The target is a Phage-Barnase-EndoU-ColicinE5/D-RelE like nuclease 3 domain-containing protein from Bacteroidales.

Target sequence: MIRKERGKKRYRVSEIEDLFFYTLYNFRAYWVAGEIHNKVSRRIKQMCKINVDKYIVELHSEDLIHIFYRHFHDSDVRQKNISVNDVKKILDLINYCDSVEMSDLDHLKFKKRFPNGSYTFIVTIDNENKKLLGKTFWISA

Starting nanobody, numbered sequentially along the chain: QVQLVESGGALVQPGGSLRLSCAASGFTFSIFIARWYRQAPGKEREWVAGMFGPIGLTSYEDSVKGRFTISRDDARNTVYLQMNSLKPEDTAVYYCNVVGENDYWGQGTQVTVSS

Predicted complex (target, then binder):
Amino acid sequence: MIRKERGKKRYRVSEIEDLFFYTLYNFRAYWVAGEIHNKVSRRIKQMCKINVDKYIVELHSEDLIHIFYRHFHDSDVRQKNISVNDVKKILDLINYCDSVEMSDLDHLKFKKRFPNGSYTFIVTIDNENKKLLGKTFWISA
Amino acid sequence: QVQLVESGGALVQPGGSLRLSCAASGFTFSIFIARWYRQAPGKEREWVAGMFGPIGLTSYEDSVKGRFTISRDDARNTVYLQMNSLKPEDTAVYYCNVVGENDYWGQGTQVTVSS
Repeated sequence: MIRKERGKKRYRVSEIEDLFFYTLYNFRAYWVAGEIHNKVSRRIKQMCKINVDKYIVELHSEDLIHIFYRHFHDSDVRQKNISVNDVKKILDLINYCDSVEMSDLDHLKFKKRFPNGSYTFIVTIDNENKKLLGKTFWISA
Repeated sequence: QVQLVESGGALVQPGGSLRLSCAASGFTFSIFIARWYRQAPGKEREWVAGMFGPIGLTSYEDSVKGRFTISRDDARNTVYLQMNSLKPEDTAVYYCNVVGENDYWGQGTQVTVSS
């Protein structure tokens, strides 16, 4: 029987695919994408005056839901469908981004052109836990 | 206000088939995560099947694999559960859960498989 427990426990998953399955099972989970590279954190410090050195990039199940919900409601014909393999690229998007900018008091927007489109990934900065939490992701032509 | 309406529950003989439907009444959004649960008398509600529409991901509880199929019709914003080779132990109230802007639940539809 699939567990009904929804307590405060949040499961760490090793693979992004498991985040999708845990989300489907209605479990609270997160995927650790990896650590931000020093080159990028220095660039952010210079450009945005914030220190995110050694911060860990995470994607949580409820934010995964939000990303795909927004994609389904945004009928902009220039946006492309998002696959599991596209979500796997978020660490590379951050660490090899073409641009990064502050988009709110605690949001960073990363952009990178891949052969199949322009990727945008927005994170919230969690200074208390030294994490970058994925919030929004889309692909445009 | 969005409401989920399950339908298709019935009394069937063992080995029979049913298709359950779950449609959002007054809906203006596309369904992208859908789940089916069931609750038999005196038992806890259990997850049966789920689908993450945008990526084509489906998963099933072990006892229904190969017999049940979850699907959707985007044009009608409706989720289906095709139930084949029904058994007496499939007797339960079946509930639809749909995730959109909010988390929505239906009121359930009764499936009875008489031995």

All structures and outcomes here are computed predictions, judged at the binding interface rather than measured.

## Variant 1

Q: In the binder's CDR1, R35 hydrogen-bonds to the backbone of target T23 and L24 and rests against L24 and N26. What follows from R to M at position 35?

A: A large predicted loss. The binder can no longer be placed with confidence, probably because methionine's side chain cannot donate those hydrogen bonds.

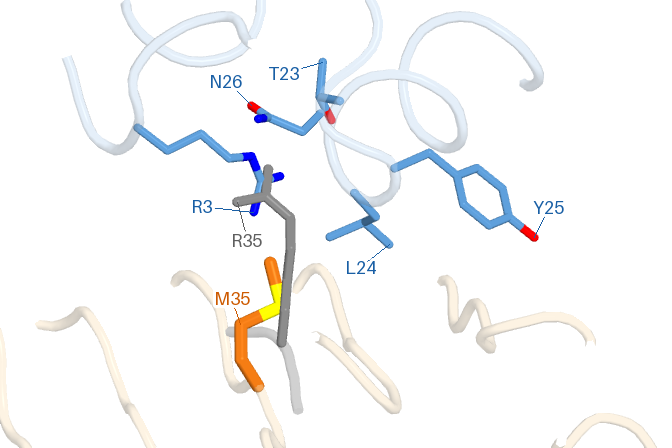
R to M at position 35, with the old side chain gray, the new one orange, and target residues including T23, L24 and N26 blue. Dashes in these pictures mark polar contacts in a single prediction; the description keeps to bonds found in a majority of the models.

## Variant 2

Q: The binder's G53, in CDR2, has no consistent target contact. How does G to V at position 53 fare?

A: It ranks higher and becomes the running best. Valine reaches target F72, and covering that hydrophobic ring may outweigh the contacts lost between binder F29 and target H73 and between binder E101 and target Y69.

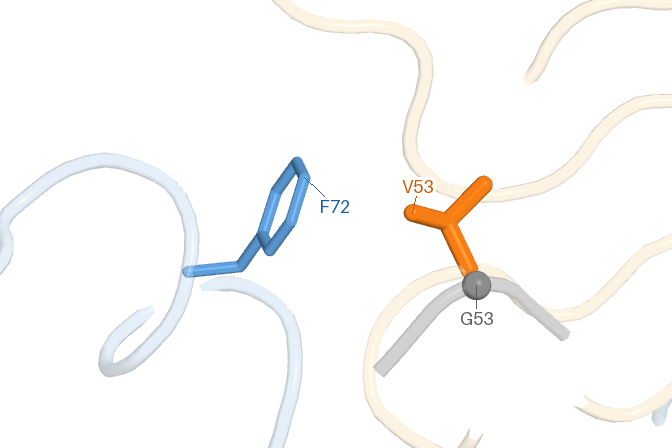
G to V at position 53, beside target F72.

## Variant 3

Q: Binder F32 in CDR1 lies against target F68, Y69, F72 and H73, while binder G100 in CDR3 grazes Y69. What happens with F to D at position 32 plus G to A at position 100?

A: The calculation strongly disfavors the pair. D32 touches only target I65, A100 has no stable partner, and binder V53 loses target F72, despite added contacts elsewhere. Placing a charge against an aromatic patch is a plausible cause, though neither mutation is tested alone.

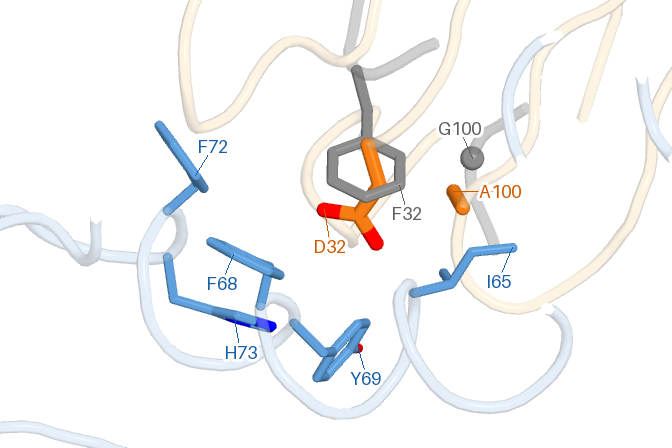
F to D at position 32 and G to A at position 100, with target I65, F68, Y69, F72 and H73.

## Variant 4

Q: Binder S30 in CDR1 touches target F72 and has a backbone hydrogen bond to H73. What does S to Y at position 30 do?

A: It underperforms the running best in silico. Tyrosine still meets F72, but the hydrogen bond disappears, as does binder V53's contact with F72. The larger ring may disturb the local fit more than new contacts elsewhere can repay.

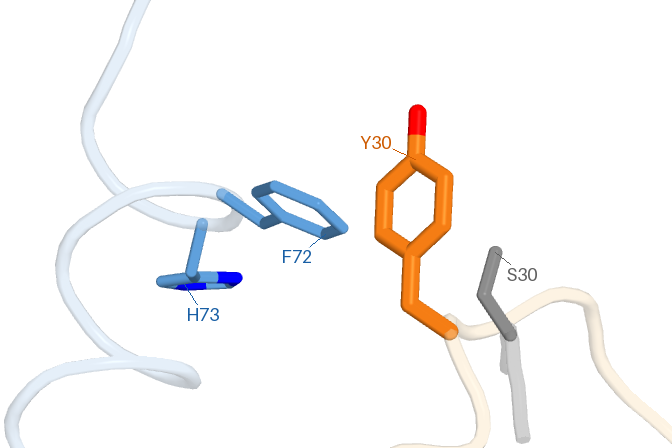
S to Y at position 30, near target F72 and H73.

## Variant 5

Q: Binder G50 in CDR2 and G100 in CDR3 only brush target L24 and Y69, respectively. What comes of G to S at position 50 with G to P at position 100?

A: The variant ranks far lower. It docks differently, with S50 on target F72 and P100 against target F20, S83 and V84, including a backbone hydrogen bond with V84. The original pose may need glycine's small size or flexibility at one or both sites.

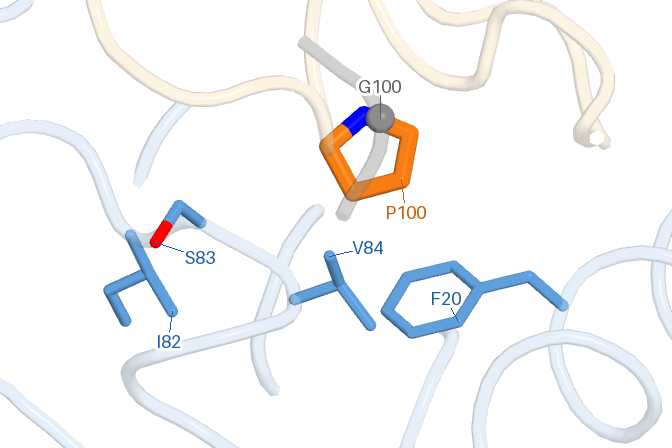
G to P at position 100, with target F20, S83 and V84 and the old binder overlaid on the new pose.

## Variant 6

Q: Binder F32 contacts target F68, Y69, F72 and H73. How does F to L at position 32 compare?

A: It brings a predicted gain and is carried forward. Leucine keeps all of these but H73, while binder I33 and E101 pick up target I65 and Y69, respectively. A smaller hydrophobic side chain may let its neighbours settle closer.

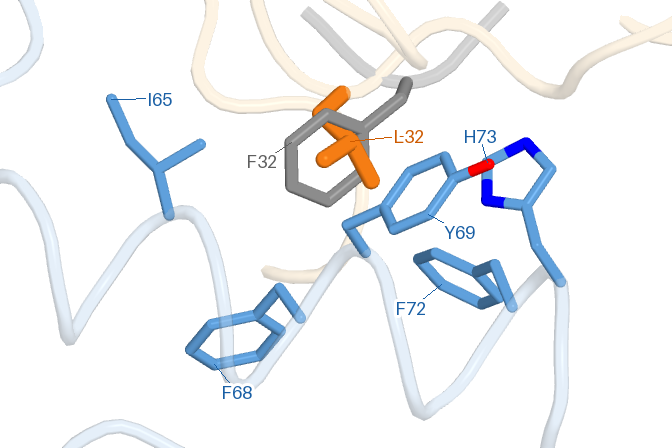
F to L at position 32, among target F68, Y69, F72 and H73.

## Variant 7

Q: In CDR2, binder F52 sits against target F20 and F68. What is the effect of F to Q at position 52?

A: The predicted loss is large. Glutamine merely skims target L24, the pose shifts, and binder R35, I55 and L57 give up contacts. A polar amide seems a poor substitute for a ring in this hydrophobic spot.

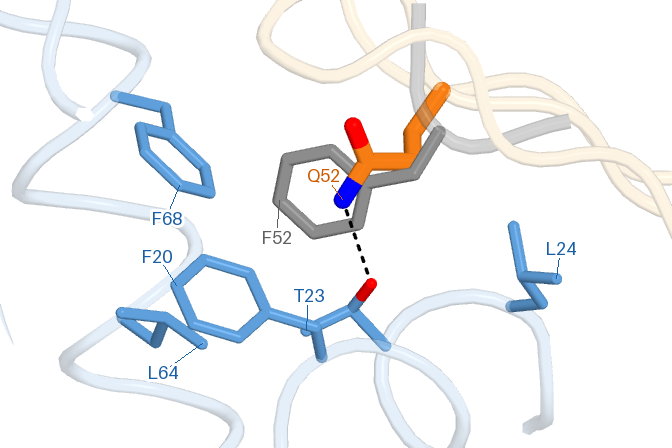
F to Q at position 52, with target F20, L24 and F68.

## Variant 8

Q: Binder I55 in CDR2 also touches target F20 and F68. Where does I to R at position 55 rank?

A: Far lower than the running best, and no reliable pose emerges. A long, charged side chain is probably hard to accommodate against these nonpolar rings.

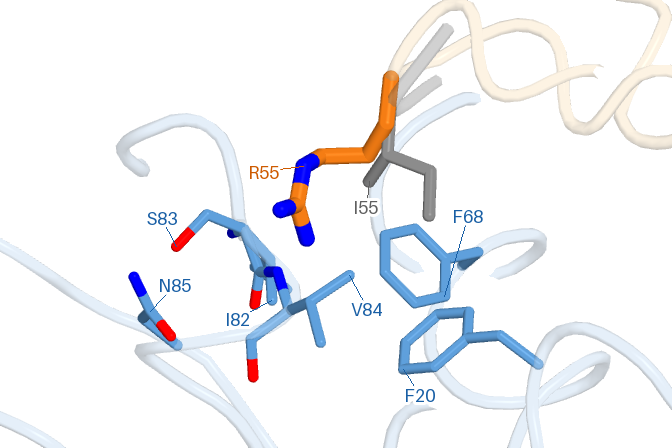
I to R at position 55, overlaid on the earlier design's pose near target F20, F68, S83 and V84.

## Variant 9

Q: In the binder's CDR2, L57 covers target F20, F21 and L24, while S59 touches target F21 and hydrogen-bonds to Y25. What results from L to V at position 57 plus S to R at position 59?

A: Together they underperform badly in silico. V57 scarcely reaches L24, and R59 lies on F21 and L24 without the bond to Y25. Lost hydrophobic reach, the missing hydrogen bond, or both could be responsible.

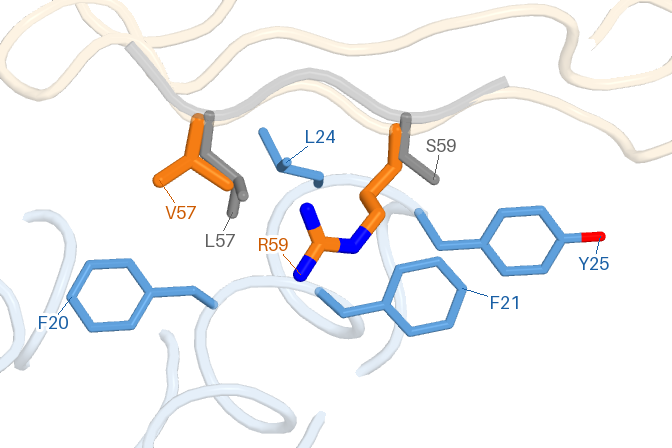
L to V at position 57 and S to R at position 59, with target F20, F21, L24 and Y25.

## Variant 10

Q: Binder T28 in CDR1 makes glancing contact with target H73. What about T to A at position 28?

A: The ranking is essentially unchanged, and the mutation is not kept. Alanine has no persistent contact, suggesting that this peripheral position contributes little.

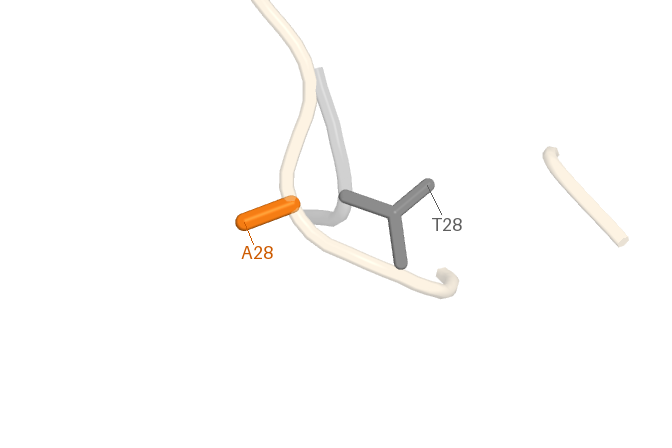
T to A at position 28, with no target residue near enough to draw.

## Variant 11

Q: Binder F52 rests on target F20 and F68. How does the calculation treat F to Y at position 52?

A: It is strongly disfavored, and the binder's placement becomes uncertain. Tyrosine adds only a hydroxyl, so this site appears intolerant of polarity, as glutamine also suggests.

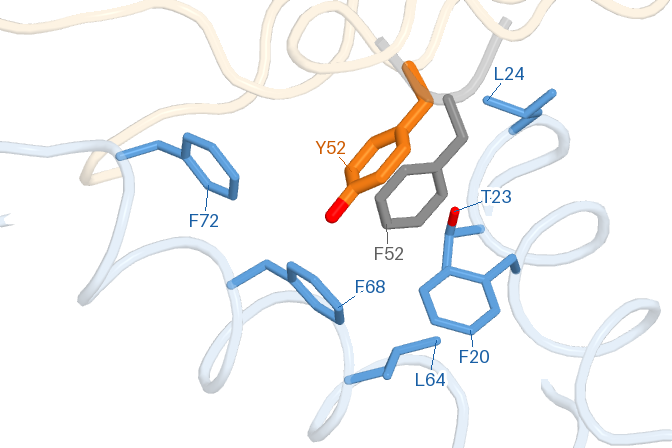
F to Y at position 52, with target F20, L64 and F68.

## Variant 12

Q: Binder R35 hydrogen-bonds to the target backbone at T23 and L24 and touches N26. What does R to S at position 35 bring?

A: A steep predicted loss. Serine hardly meets L24, and binder I33 moves from target I65 to T23 and L24. Serine is polar but short and methionine long but nonpolar, so the site probably needs both reach and hydrogen-bond donors.

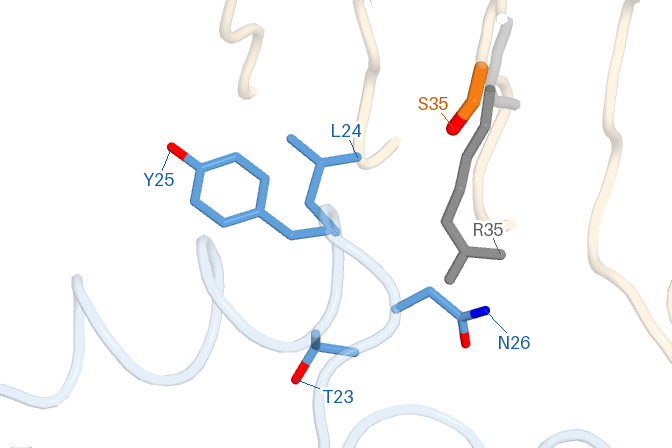
R to S at position 35, beside target T23, L24, Y25 and N26.

## Variant 13

Q: Binder L32 contacts target F68, Y69 and F72, and binder I55 contacts target F20 and F68. How do L to I at position 32 and I to V at position 55 fare together?

A: They outperform the running best in silico, and both are kept. Each position retains its partners, V55 adds target S83 and V84, and binder I33 and V99 gain target T23 and I65, respectively. The reshaped hydrophobic side chains may seat the binder more snugly, but neither mutation can be credited alone.

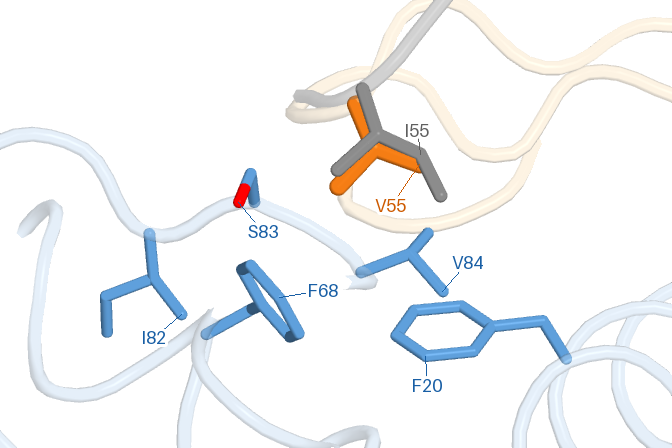
I to V at position 55, with target F20, F68, S83 and V84.

## Variant 14

Q: Binder P54 in CDR2 nestles against target F68 and F72. What follows from P to W at position 54?

A: It ranks lower. Tryptophan keeps only F72, which binder I32 now loses. Proline's compact, rigid ring may shape this loop to the target helix better than a bulky indole does.

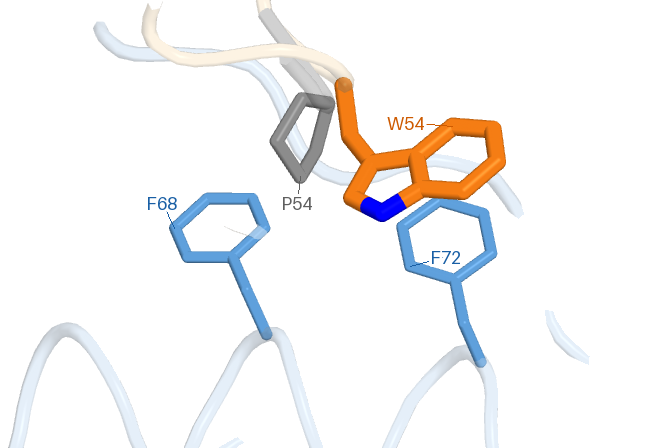
P to W at position 54, beside target F68 and F72.

## Variant 15

Q: Binder F52 now touches target L64 as well as F20 and F68. In this setting, what does F to Y at position 52 do?

A: It produces a large predicted loss. Tyrosine keeps those partners and adds target T23, while binder V55 loses target S83. These contacts do not explain so large a drop, though burying the hydroxyl may be costly.

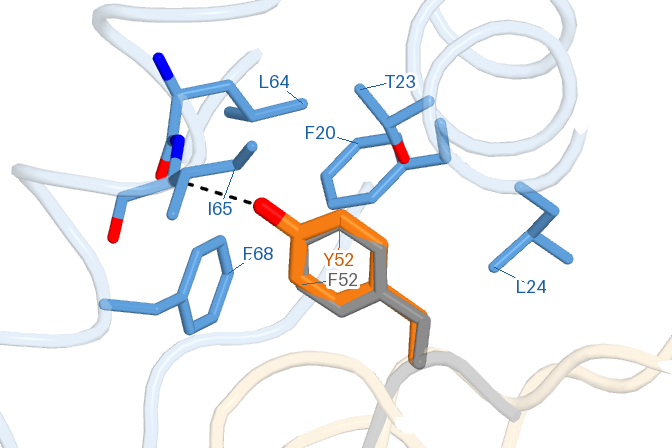
F to Y at position 52, among target F20, T23, L64 and F68.

## Variant 16

Q: Binder I33 in CDR1 lies against target T23 and I65. How does I to W at position 33 compare?

A: It is heavily disfavored by the calculation. The binder adopts another pose, with W33 against target F68, H71, F72 and N81. Tryptophan is probably too large for isoleucine's place.

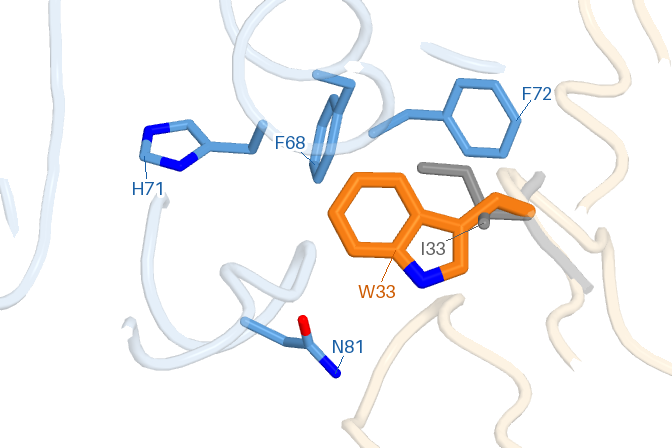
I to W at position 33, with target F68, H71, F72 and N81 and the old binder superimposed on the new pose.

## What the predictions favor

The overall best is variant 13, which ranks far higher than the starting nanobody. It carries F to I at position 32, G to V at position 53 and I to V at position 55.

Final sequence: QVQLVESGGALVQPGGSLRLSCAASGFTFSIIIARWYRQAPGKEREWVAGMFVPVGLTSYEDSVKGRFTISRDDARNTVYLQMNSLKPEDTAVYYCNVVGENDYWGQGTQVTVSS

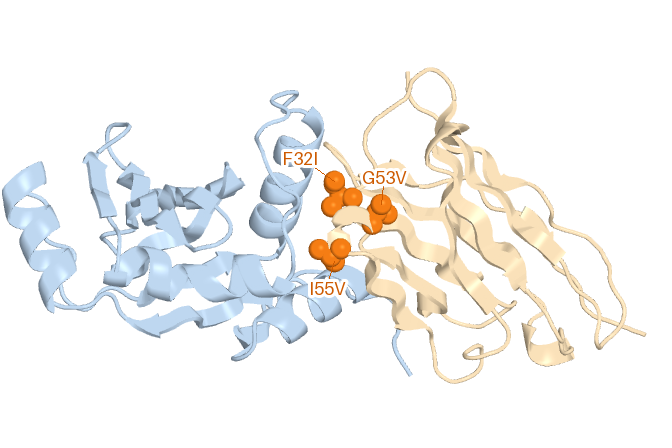
The final complex, with the target pale blue, the binder pale orange and the side chains that differ from the start as orange spheres.

The predictions favor compact hydrophobic side chains against the target's aromatic-rich helices. On the binder, that means leucine or isoleucine at position 32 facing target F68, Y69 and F72, valine at 53, proline at 54, and, together with isoleucine at 32, valine at 55 facing target F20, F68, S83 and V84. They also favor keeping binder F52 against target F20, L64 and F68, binder I33 against target T23 and I65, and binder L57 against target F20 and F21.

The favored polar contacts are binder R35 reaching the target backbone at T23 and L24 and, less certainly, binder S59 bonding to target Y25.

The calculation disfavors polar groups at binder position 52, arginine at 55, methionine or serine at 35, and large aromatic rings at 30, 33 or 54. Aspartate at 32, valine at 57, arginine at 59 and replacements for the glycines at 50 and 100 also look unfavorable, although that evidence comes only from paired mutations.